# Side-chain changes in a nanobody designed against a Chloroflexota cytotoxin

The target was a cytotoxin from unclassified Chloroflexota, or possibly one domain of it.

Target sequence: MPVQFTERFVKQYERLPKAIQRKVDKALYLLERDFRHPGLRSHPIGGAEAVFEAYVDAKYRMTFERRGDALMMRNVDNHDESLQNP

Starting nanobody, numbered sequentially along the chain: QVQLQESGGGLVQAGSSLRLACAATGSISNIFYMGWYRQAPGKQRGMVAIISRSGNPIYADSVKGRFTISRDNAKNTVYLQMNSLKPEDTATYYCHAEVLYRGDEVIKPEHYWGQGTQVTVSS

Structure prediction before any mutation:
């Protein structure tokens, strides 16, 4: 499925450490081929909305939504258990 | 608005090396990924190697350890060093760029392709 981006996601990506950018790049490649790939650990986080969270590493997550035949990347951030991620 | 020009293809014997080059011109500051895809007769076009803005390469399993992608930022050129070539590597090799134009709330990547360069590996 083609991947699309929000301006927010691109800005967040640009601020990431290079080592995390490399993991995001691999995750984006996997999402485009198979967003259900086990290494992504993709799971829904919205009710009726098709909003998903995917794993980057122990501290970083991505969120995306399915829009027709595309995946729209919404957010990538340093995930803390106490932080709220939209 | 991005133009891609491949070079370096040819006919070689198995076990030989080739180096492909792809020079990008135009709106090059917005290029997010560059890379190489290949298509053999009767097969679909498949990824060979891509290199991201962060400089991290991703390779197809069939070429890992034999092919190396690199980029020269001063020339805005990516290279594919192909070592230990096999007849199965015979294909048309296409340079590809994925471009993100900024300014909109939703960014749909634009895809640009070169015209292709033939690599033929004889046994």
């Amino acid at each position: 499925m083609p991947v699309q981006f929000t301006e927010r996601f691109v800005k967040q990506y640009e601020r990431l450490p290079k080592a995390i950018q490399r993991k995001v790049d691999k995750a984006l490649y996997l999402l485009e081929r198979d967003f259900r790939h086990p290494g992504l650990r993709s799971h829904p986080i919205g009710g009726a909305e098709a909003v998903f969270e995917a794993y980057v590493d122990a501290k970083y997550r991505m969120t995306f939504e399915r829009r027709g035949d595309a995946l729209m990347m919404r957010n990538v951030d340093n995930h803390d258990e106490s932080l709220q991620n939209p | 608005q991005v133009q891609l020009q491949e070079s370096g293809g040819g006919l070689v014997q198995a076990g030989s090396s080739l180096r492909l080059a792809c020079a990008a011109t135009g709106s090059i500051s917005n290029i997010f990924y560059m890379g190489w895809y290949r298509q053999a007769p009767g097969k679909q076009r498949g990824m060979v190697a891509i290199i991201s803005r962060s400089g991290n390469p991703i390779y197809a399993d069939s070429v890992k350890g034999r092919f190396t992608i690199s980029r020269d930022n001063a020339k805005n050129t990516v290279y594919l060093q192909m070592n230990s070539l096999k007849p199965e590597d015979t294909a048309t090799y296409y340079c590809h760029a994925e471009v993100l134009y900024r300014g909109d709330e939703v960014i749909k990547p634009e895809h640009y392709w070169g015209q292709g360069t033939q690599v033929t590996v004889s046994s």

All structures and outcomes were computed rather than measured, so every statement about binding is a prediction drawn from a modelled interface.

## Y33F and R102K

The candidate combining Y33F in CDR1 with R102K in CDR3 ranked worse than the starting design, which remained the incumbent. Phe33 still lay against target Asp25 but lacked tyrosine's hydrogen bond to it. Arg102 had formed salt bridges with target Glu7 and Glu14 and rested on Val10, whereas lysine only grazed Glu7. Binder Glu105 also lost its backbone hydrogen bond to that glutamate. Either change could have been responsible.

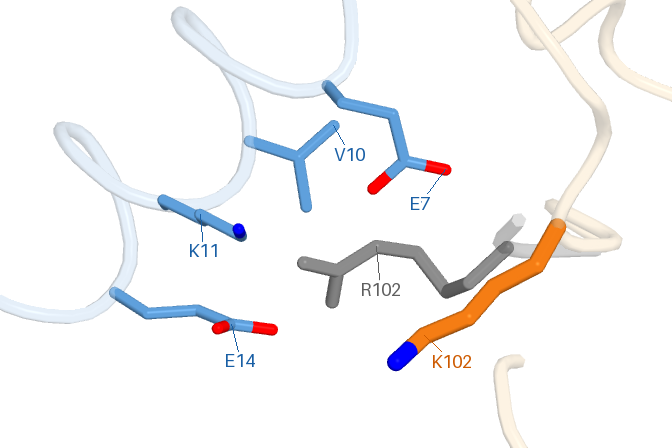
R102K, with the old side chain in gray, the new one in orange and target Glu7, Val10, Lys11 and Glu14 in blue. Throughout, dashed lines are the polar contacts of just the one model drawn; the description keeps to bonds found in a majority of the models.

## R53I

R53I in CDR2 was predicted to be tolerated, with essentially no change in rank, and was not retained. Arg53 had paired with target Glu14, while isoleucine found no consistent partner. That salt bridge appeared dispensable, although new packing between binder Ile50 and target Tyr29 may have offset its loss.

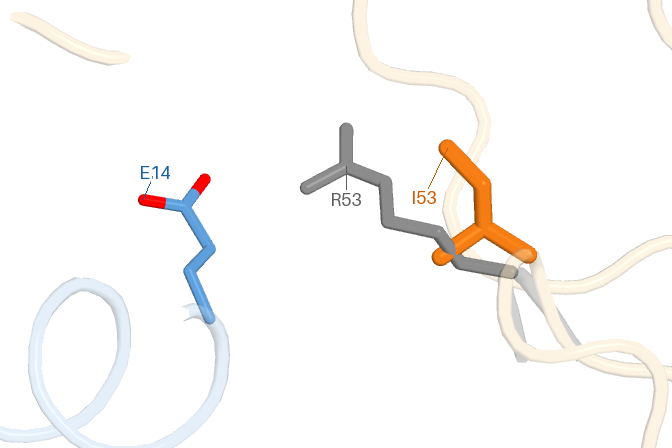
R53I beside target Glu14.

## L100V and P109E

Together, the CDR3 changes L100V and P109E ranked far worse and were discarded. Leu100 had contacted target Phe5, and Pro109 both Gln4 and Phe5. The candidate could not be placed reliably on the target, so its contacts were unknown. Shortening one side chain and adding a negative charge beside an aromatic patch were both plausible costs.

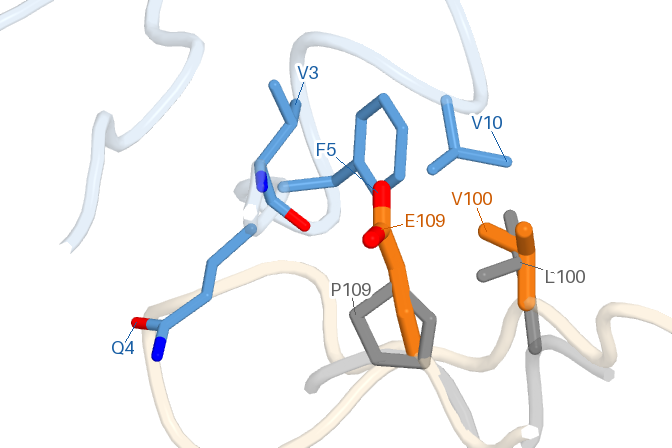
P109E and L100V laid onto the incumbent's pose, with target Val3, Gln4, Phe5 and Val10.

## N56L

With N56L in CDR2, the candidate ranked better and became the incumbent. Asparagine had rested only on target Arg22, whereas leucine reached Asp25 and Lys26 as well. Charged residues still offer nonpolar methylene groups, and leucine probably covered these more effectively along the helix. Nearby, binder Phe32 gained contact with target Asp25 and Leu28, while binder Tyr33 stopped packing against Asp25 and moved its hydrogen bond to that residue's backbone.

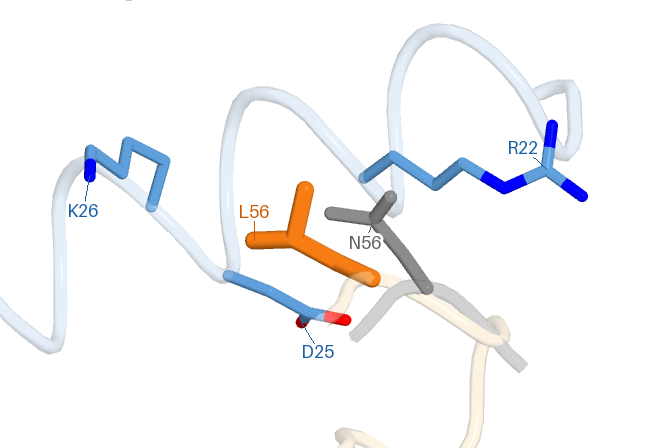
N56L with target Arg22, Asp25 and Lys26.

## I28F and V106I

The predicted effect of I28F in CDR1 with V106I in CDR3 was neutral, and the incumbent stood. Binder position 28 made no persistent target contact with either side chain. At position 106, isoleucine met target Met72 as valine had, so the added bulk found no new partner.

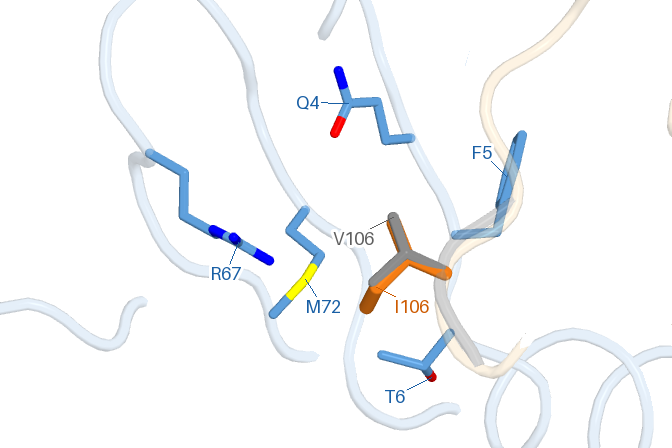
V106I among target Gln4, Phe5, Thr6, Arg67 and Met72.

## S54D and I58Y

The CDR2 pair S54D and I58Y was predicted to be severely damaging and was dropped. Ser54 had fitted against target Gln21 and Arg22, hydrogen bonding to Asp25 and, through its own backbone, to Arg22. Ile58 had leaned on target Tyr29. No dependable pose emerged for the candidate. Repulsion between the new aspartate and target Asp25 was a reasonable inference, but the bulkier tyrosine could also have interfered.

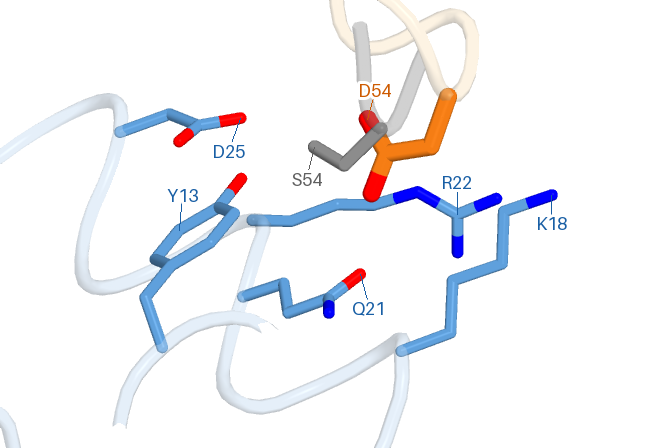
S54D superimposed on the incumbent's pose, with target Tyr13, Lys18, Gln21, Arg22 and Asp25.

## V106I and P109I

Combining V106I and P109I in CDR3 left the ranking about the same, and neither was kept. Ile106 added target Gln4 to the existing Met72 contact, while Ile109 preserved proline's contact with target Phe5 but gave up Gln4. Binder Arg102 lost its hold on target Val10 and Glu14 without a net penalty, which suggested that these contacts were not essential.

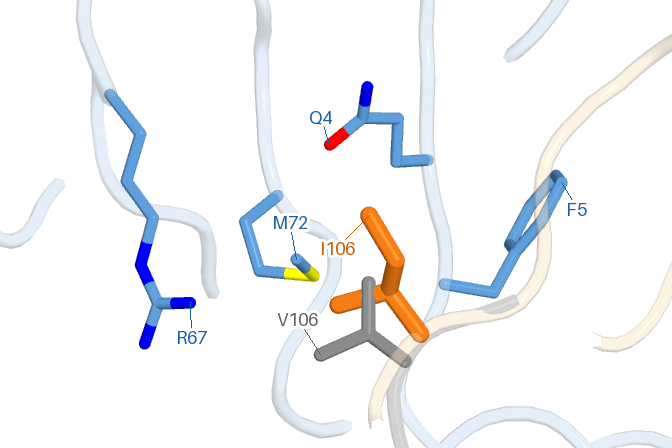
V106I with target Gln4, Phe5, Arg67 and Met72.

## R102Y

On its own, R102Y in CDR3 ranked worse, so arginine stayed. Tyrosine maintained the packing against target Val10 and hydrogen bonded to Glu14, but the salt bridges to Glu7 and Glu14 were gone. A neutral hydrogen bond donor appeared to be a poor substitute for a positive charge on this acidic helix face.

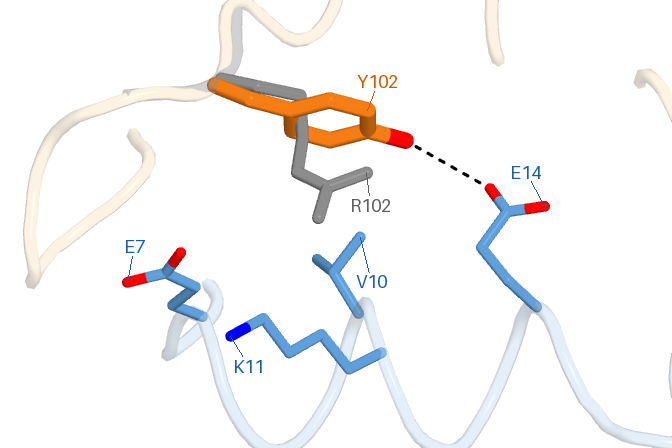
R102Y facing target Glu7, Val10, Lys11 and Glu14.

## F32N and S54E

F32N in CDR1 with S54E in CDR2 had a strongly negative predicted effect, leaving the incumbent in place. Phe32 had covered target Tyr13, Asp25 and Leu28, a surface that a small polar asparagine would be unlikely to span. Glutamate again put an acid where Ser54 had hydrogen bonded to target Asp25. Both explanations remained tentative because the modelled placement was uncertain.

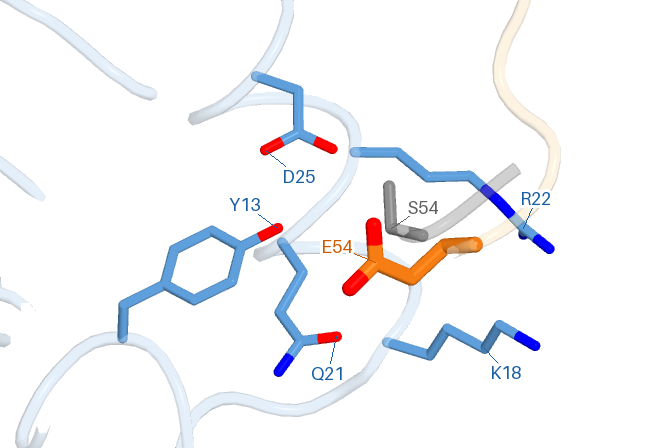
S54E overlaid on the incumbent's pose, with target Tyr13, Lys18, Gln21, Arg22 and Asp25.

## R102P and D104E

The candidate carrying R102P and D104E in CDR3 ranked worse and was set aside. Proline kept none of arginine's contacts with target Glu7, Val10 and Glu14. Binder position 104 only brushed target Glu7 as either acid, making the loss of arginine the likelier cause, though the changes were not separated.

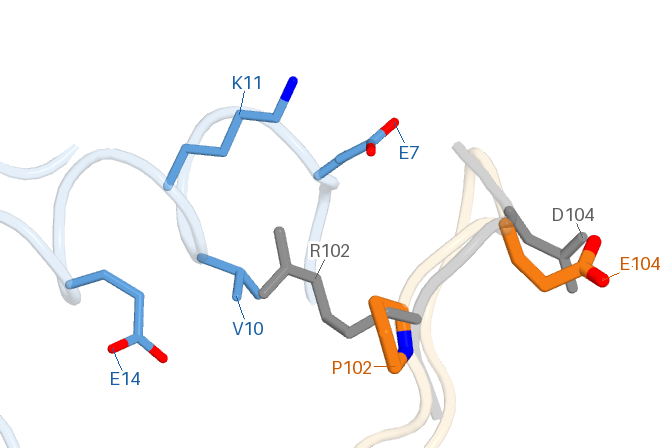
R102P and D104E near target Glu7, Val10, Lys11 and Glu14.

## G55S and I107M

G55S in CDR2 and I107M in CDR3 together ranked far worse and were not adopted. Serine lost glycine's marginal contact with target Arg22. Met107 preserved the backbone hydrogen bond to target Phe5 and the contact with Val10, but no longer packed against Phe5. Binder Pro109 also left Phe5, and binder Arg102 left target Val10 and Glu14. Beta-branched isoleucine may have organized this strand pairing better than flexible methionine, although replacing glycine could also have strained CDR2.

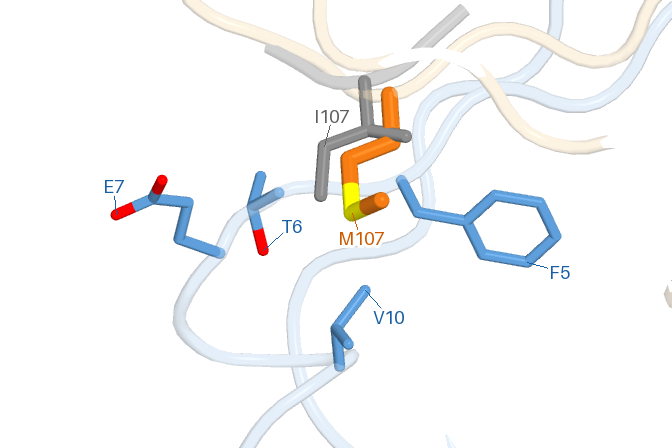
I107M alongside target Phe5, Thr6, Glu7 and Val10.

## R102F and E105Y

Introducing R102F and E105Y into CDR3 was predicted to be highly damaging, and the incumbent was kept. Phe102 still touched target Val10 but could not reproduce arginine's salt bridges. Glu105 had shared a backbone hydrogen bond with target Glu7, whereas Tyr105 merely skimmed target Phe5. Losing a main-chain bond after side-chain changes suggested that the loop had shifted.

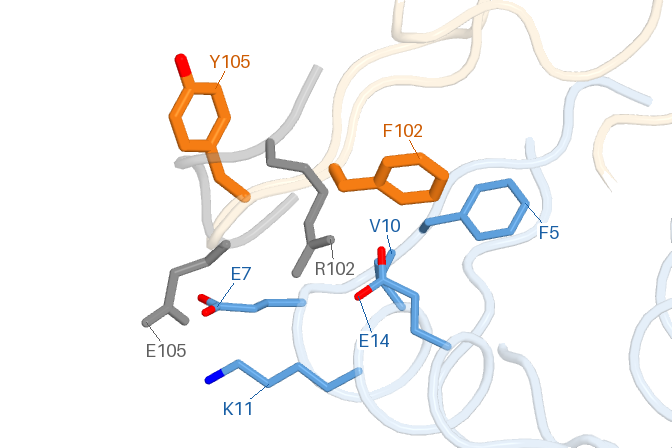
R102F and E105Y with target Phe5, Glu7, Val10, Lys11 and Glu14.

## S52R and L100V

With S52R in CDR2 and L100V in CDR3, the candidate ranked far worse and went no further. Arg52 lay against target Asp25 but lost serine's hydrogen bond and formed no salt bridge, despite its complementary charge. Binder Phe32 and Tyr33 lost their interactions with the same aspartate. Val100 contacted target Phe5 as leucine had, so crowding around Asp25 was plausible, although valine had now featured in two large declines and could not be excluded.

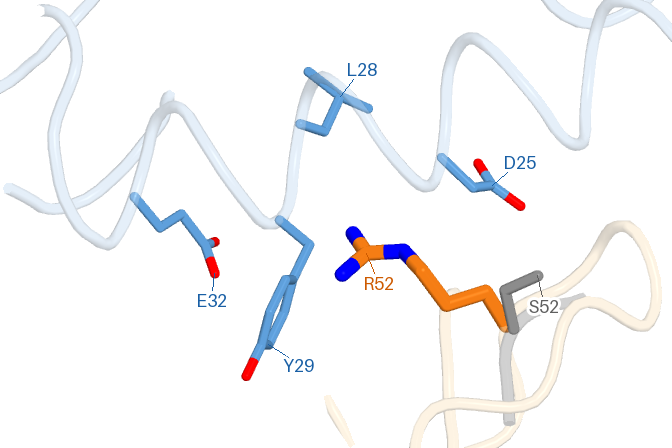
S52R beside target Asp25, Leu28, Tyr29 and Glu32.

## Y33F and K108T

Y33F in CDR1 with K108T in CDR3 was predicted to be advantageous, and both changes entered the incumbent. Phe33 packed against target Asp25 in place of tyrosine's hydrogen bond to its backbone. Thr108 hydrogen bonded to target Gln4, where lysine had only made packing contact. Neither change could be credited alone, but the result suggested that the earlier decline with Y33F reflected R102K or the different surroundings before N56L.

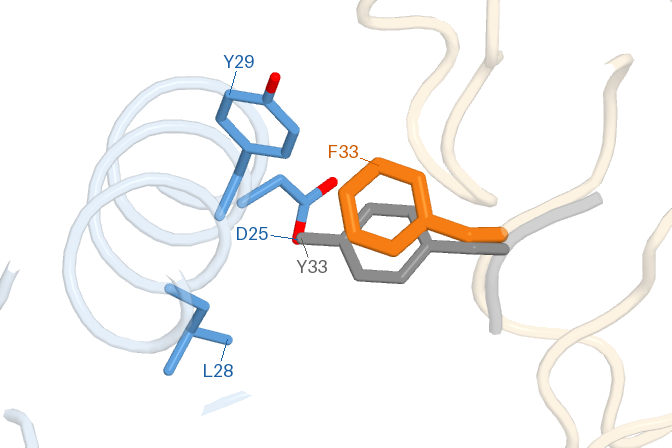
Y33F with target Asp25, Leu28 and Tyr29.

## S52H and G55E

The predicted effect of S52H with G55E, both in CDR2, was negative, and the pair was rejected. Histidine gained packing and a hydrogen bond with target Tyr13 and still touched Asp25, but lost serine's hydrogen bond to it. Glu55 faintly contacted target Lys18 instead of Arg22. As with S52R, the result was consistent with a preference for a small hydroxyl-bearing residue beside target Asp25.

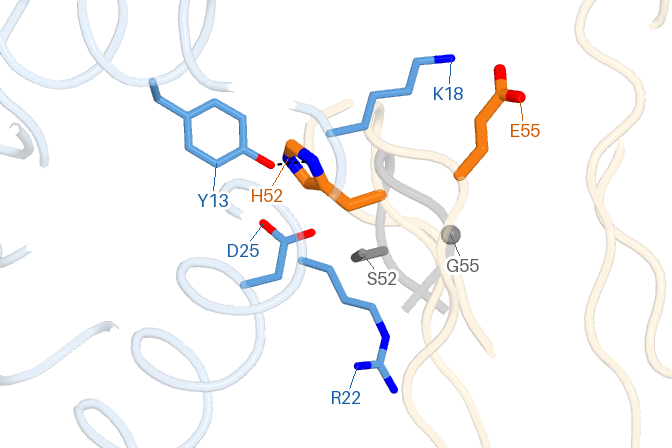
S52H and G55E among target Tyr13, Lys18, Arg22 and Asp25.

## R53I and P109K

R53I in CDR2 combined with P109K in CDR3 ranked better, giving a new incumbent. Arg53 by then made only glancing contact with target Glu14 and Asp25, whereas isoleucine settled against Tyr13. Lys109 retained proline's contact with target Phe5 and added a salt bridge to Glu32, plausibly using both its aliphatic stem and its charged tip. R53I had been neutral earlier, but without the Tyr13 contact, so the gain could not be assigned to lysine alone.

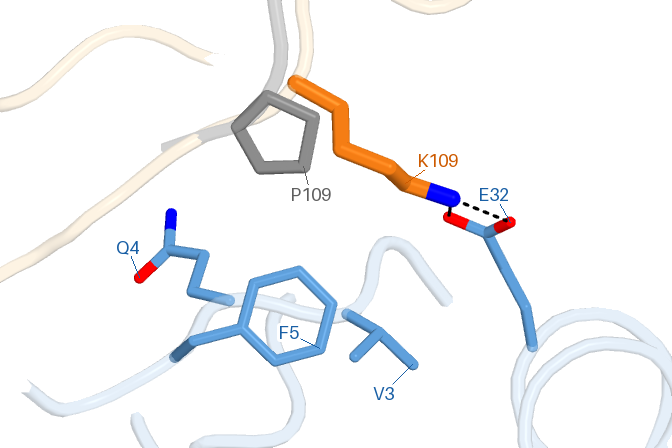
P109K with target Val3, Gln4, Phe5 and Glu32.

## E98A and E105S

The CDR3 changes E98A and E105S ranked worse and were not carried forward. Alanine removed a close approach of like charges between binder Glu98 and target Glu32, while serine lost the slight contacts of Glu105 with target Phe5 and Thr6. Packing also rearranged: target Phe5 exchanged binder Lys109 for Phe32 and Leu100, and Phe32 left target Asp25. These mixed shifts did not clearly explain the decline.

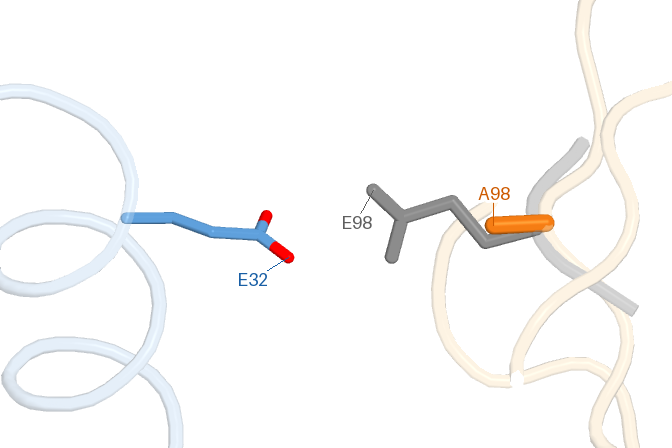
E98A opposite target Glu32.

## Final design: Y33F, R53I, N56L, K108T and P109K

The best design carried these five changes, ranked far better than the start and had a confidently predicted interface.

Final sequence: QVQLQESGGGLVQAGSSLRLACAATGSISNIFFMGWYRQAPGKQRGMVAIISISGLPIYADSVKGRFTISRDNAKNTVYLQMNSLKPEDTATYYCHAEVLYRGDEVITKEHYWGQGTQVTVSS

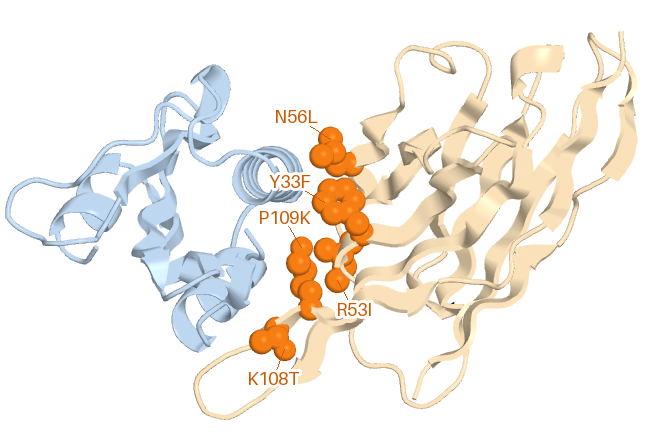
The whole final complex, with the target in pale blue, the binder in pale orange and side chains differing from the start as orange spheres.

Along the target helix from Gln21 to Tyr29, the predictions favored small hydrogen bond donors surrounded by hydrophobic side chains. Binder Ser52 and Ser54 bonded to target Asp25, while binder Phe32, Phe33, Ile50, Leu56 and Ile58 covered the helix and Ile53 reached target Tyr13. Leucine at position 56 was the only improvement isolated by a single change.

At the target's N-terminal strand, the predictions favored binder Ile107, with its backbone paired to target Phe5, flanked by an aliphatic residue at 106 and threonine at 108. Long, positively charged side chains suited the acids on either side: binder Arg102 for target Glu7, and binder Lys109 for target Glu32. Salt bridges to target Glu14 appeared optional.

Replacing Arg102 was disfavored in every candidate that did so. On the weaker evidence of paired changes, the predictions also argued against bulky residues at binder position 52, acids at 54 or 109, a small polar residue at 32, valine at 100, methionine at 107, and replacement of Gly55 or Glu105.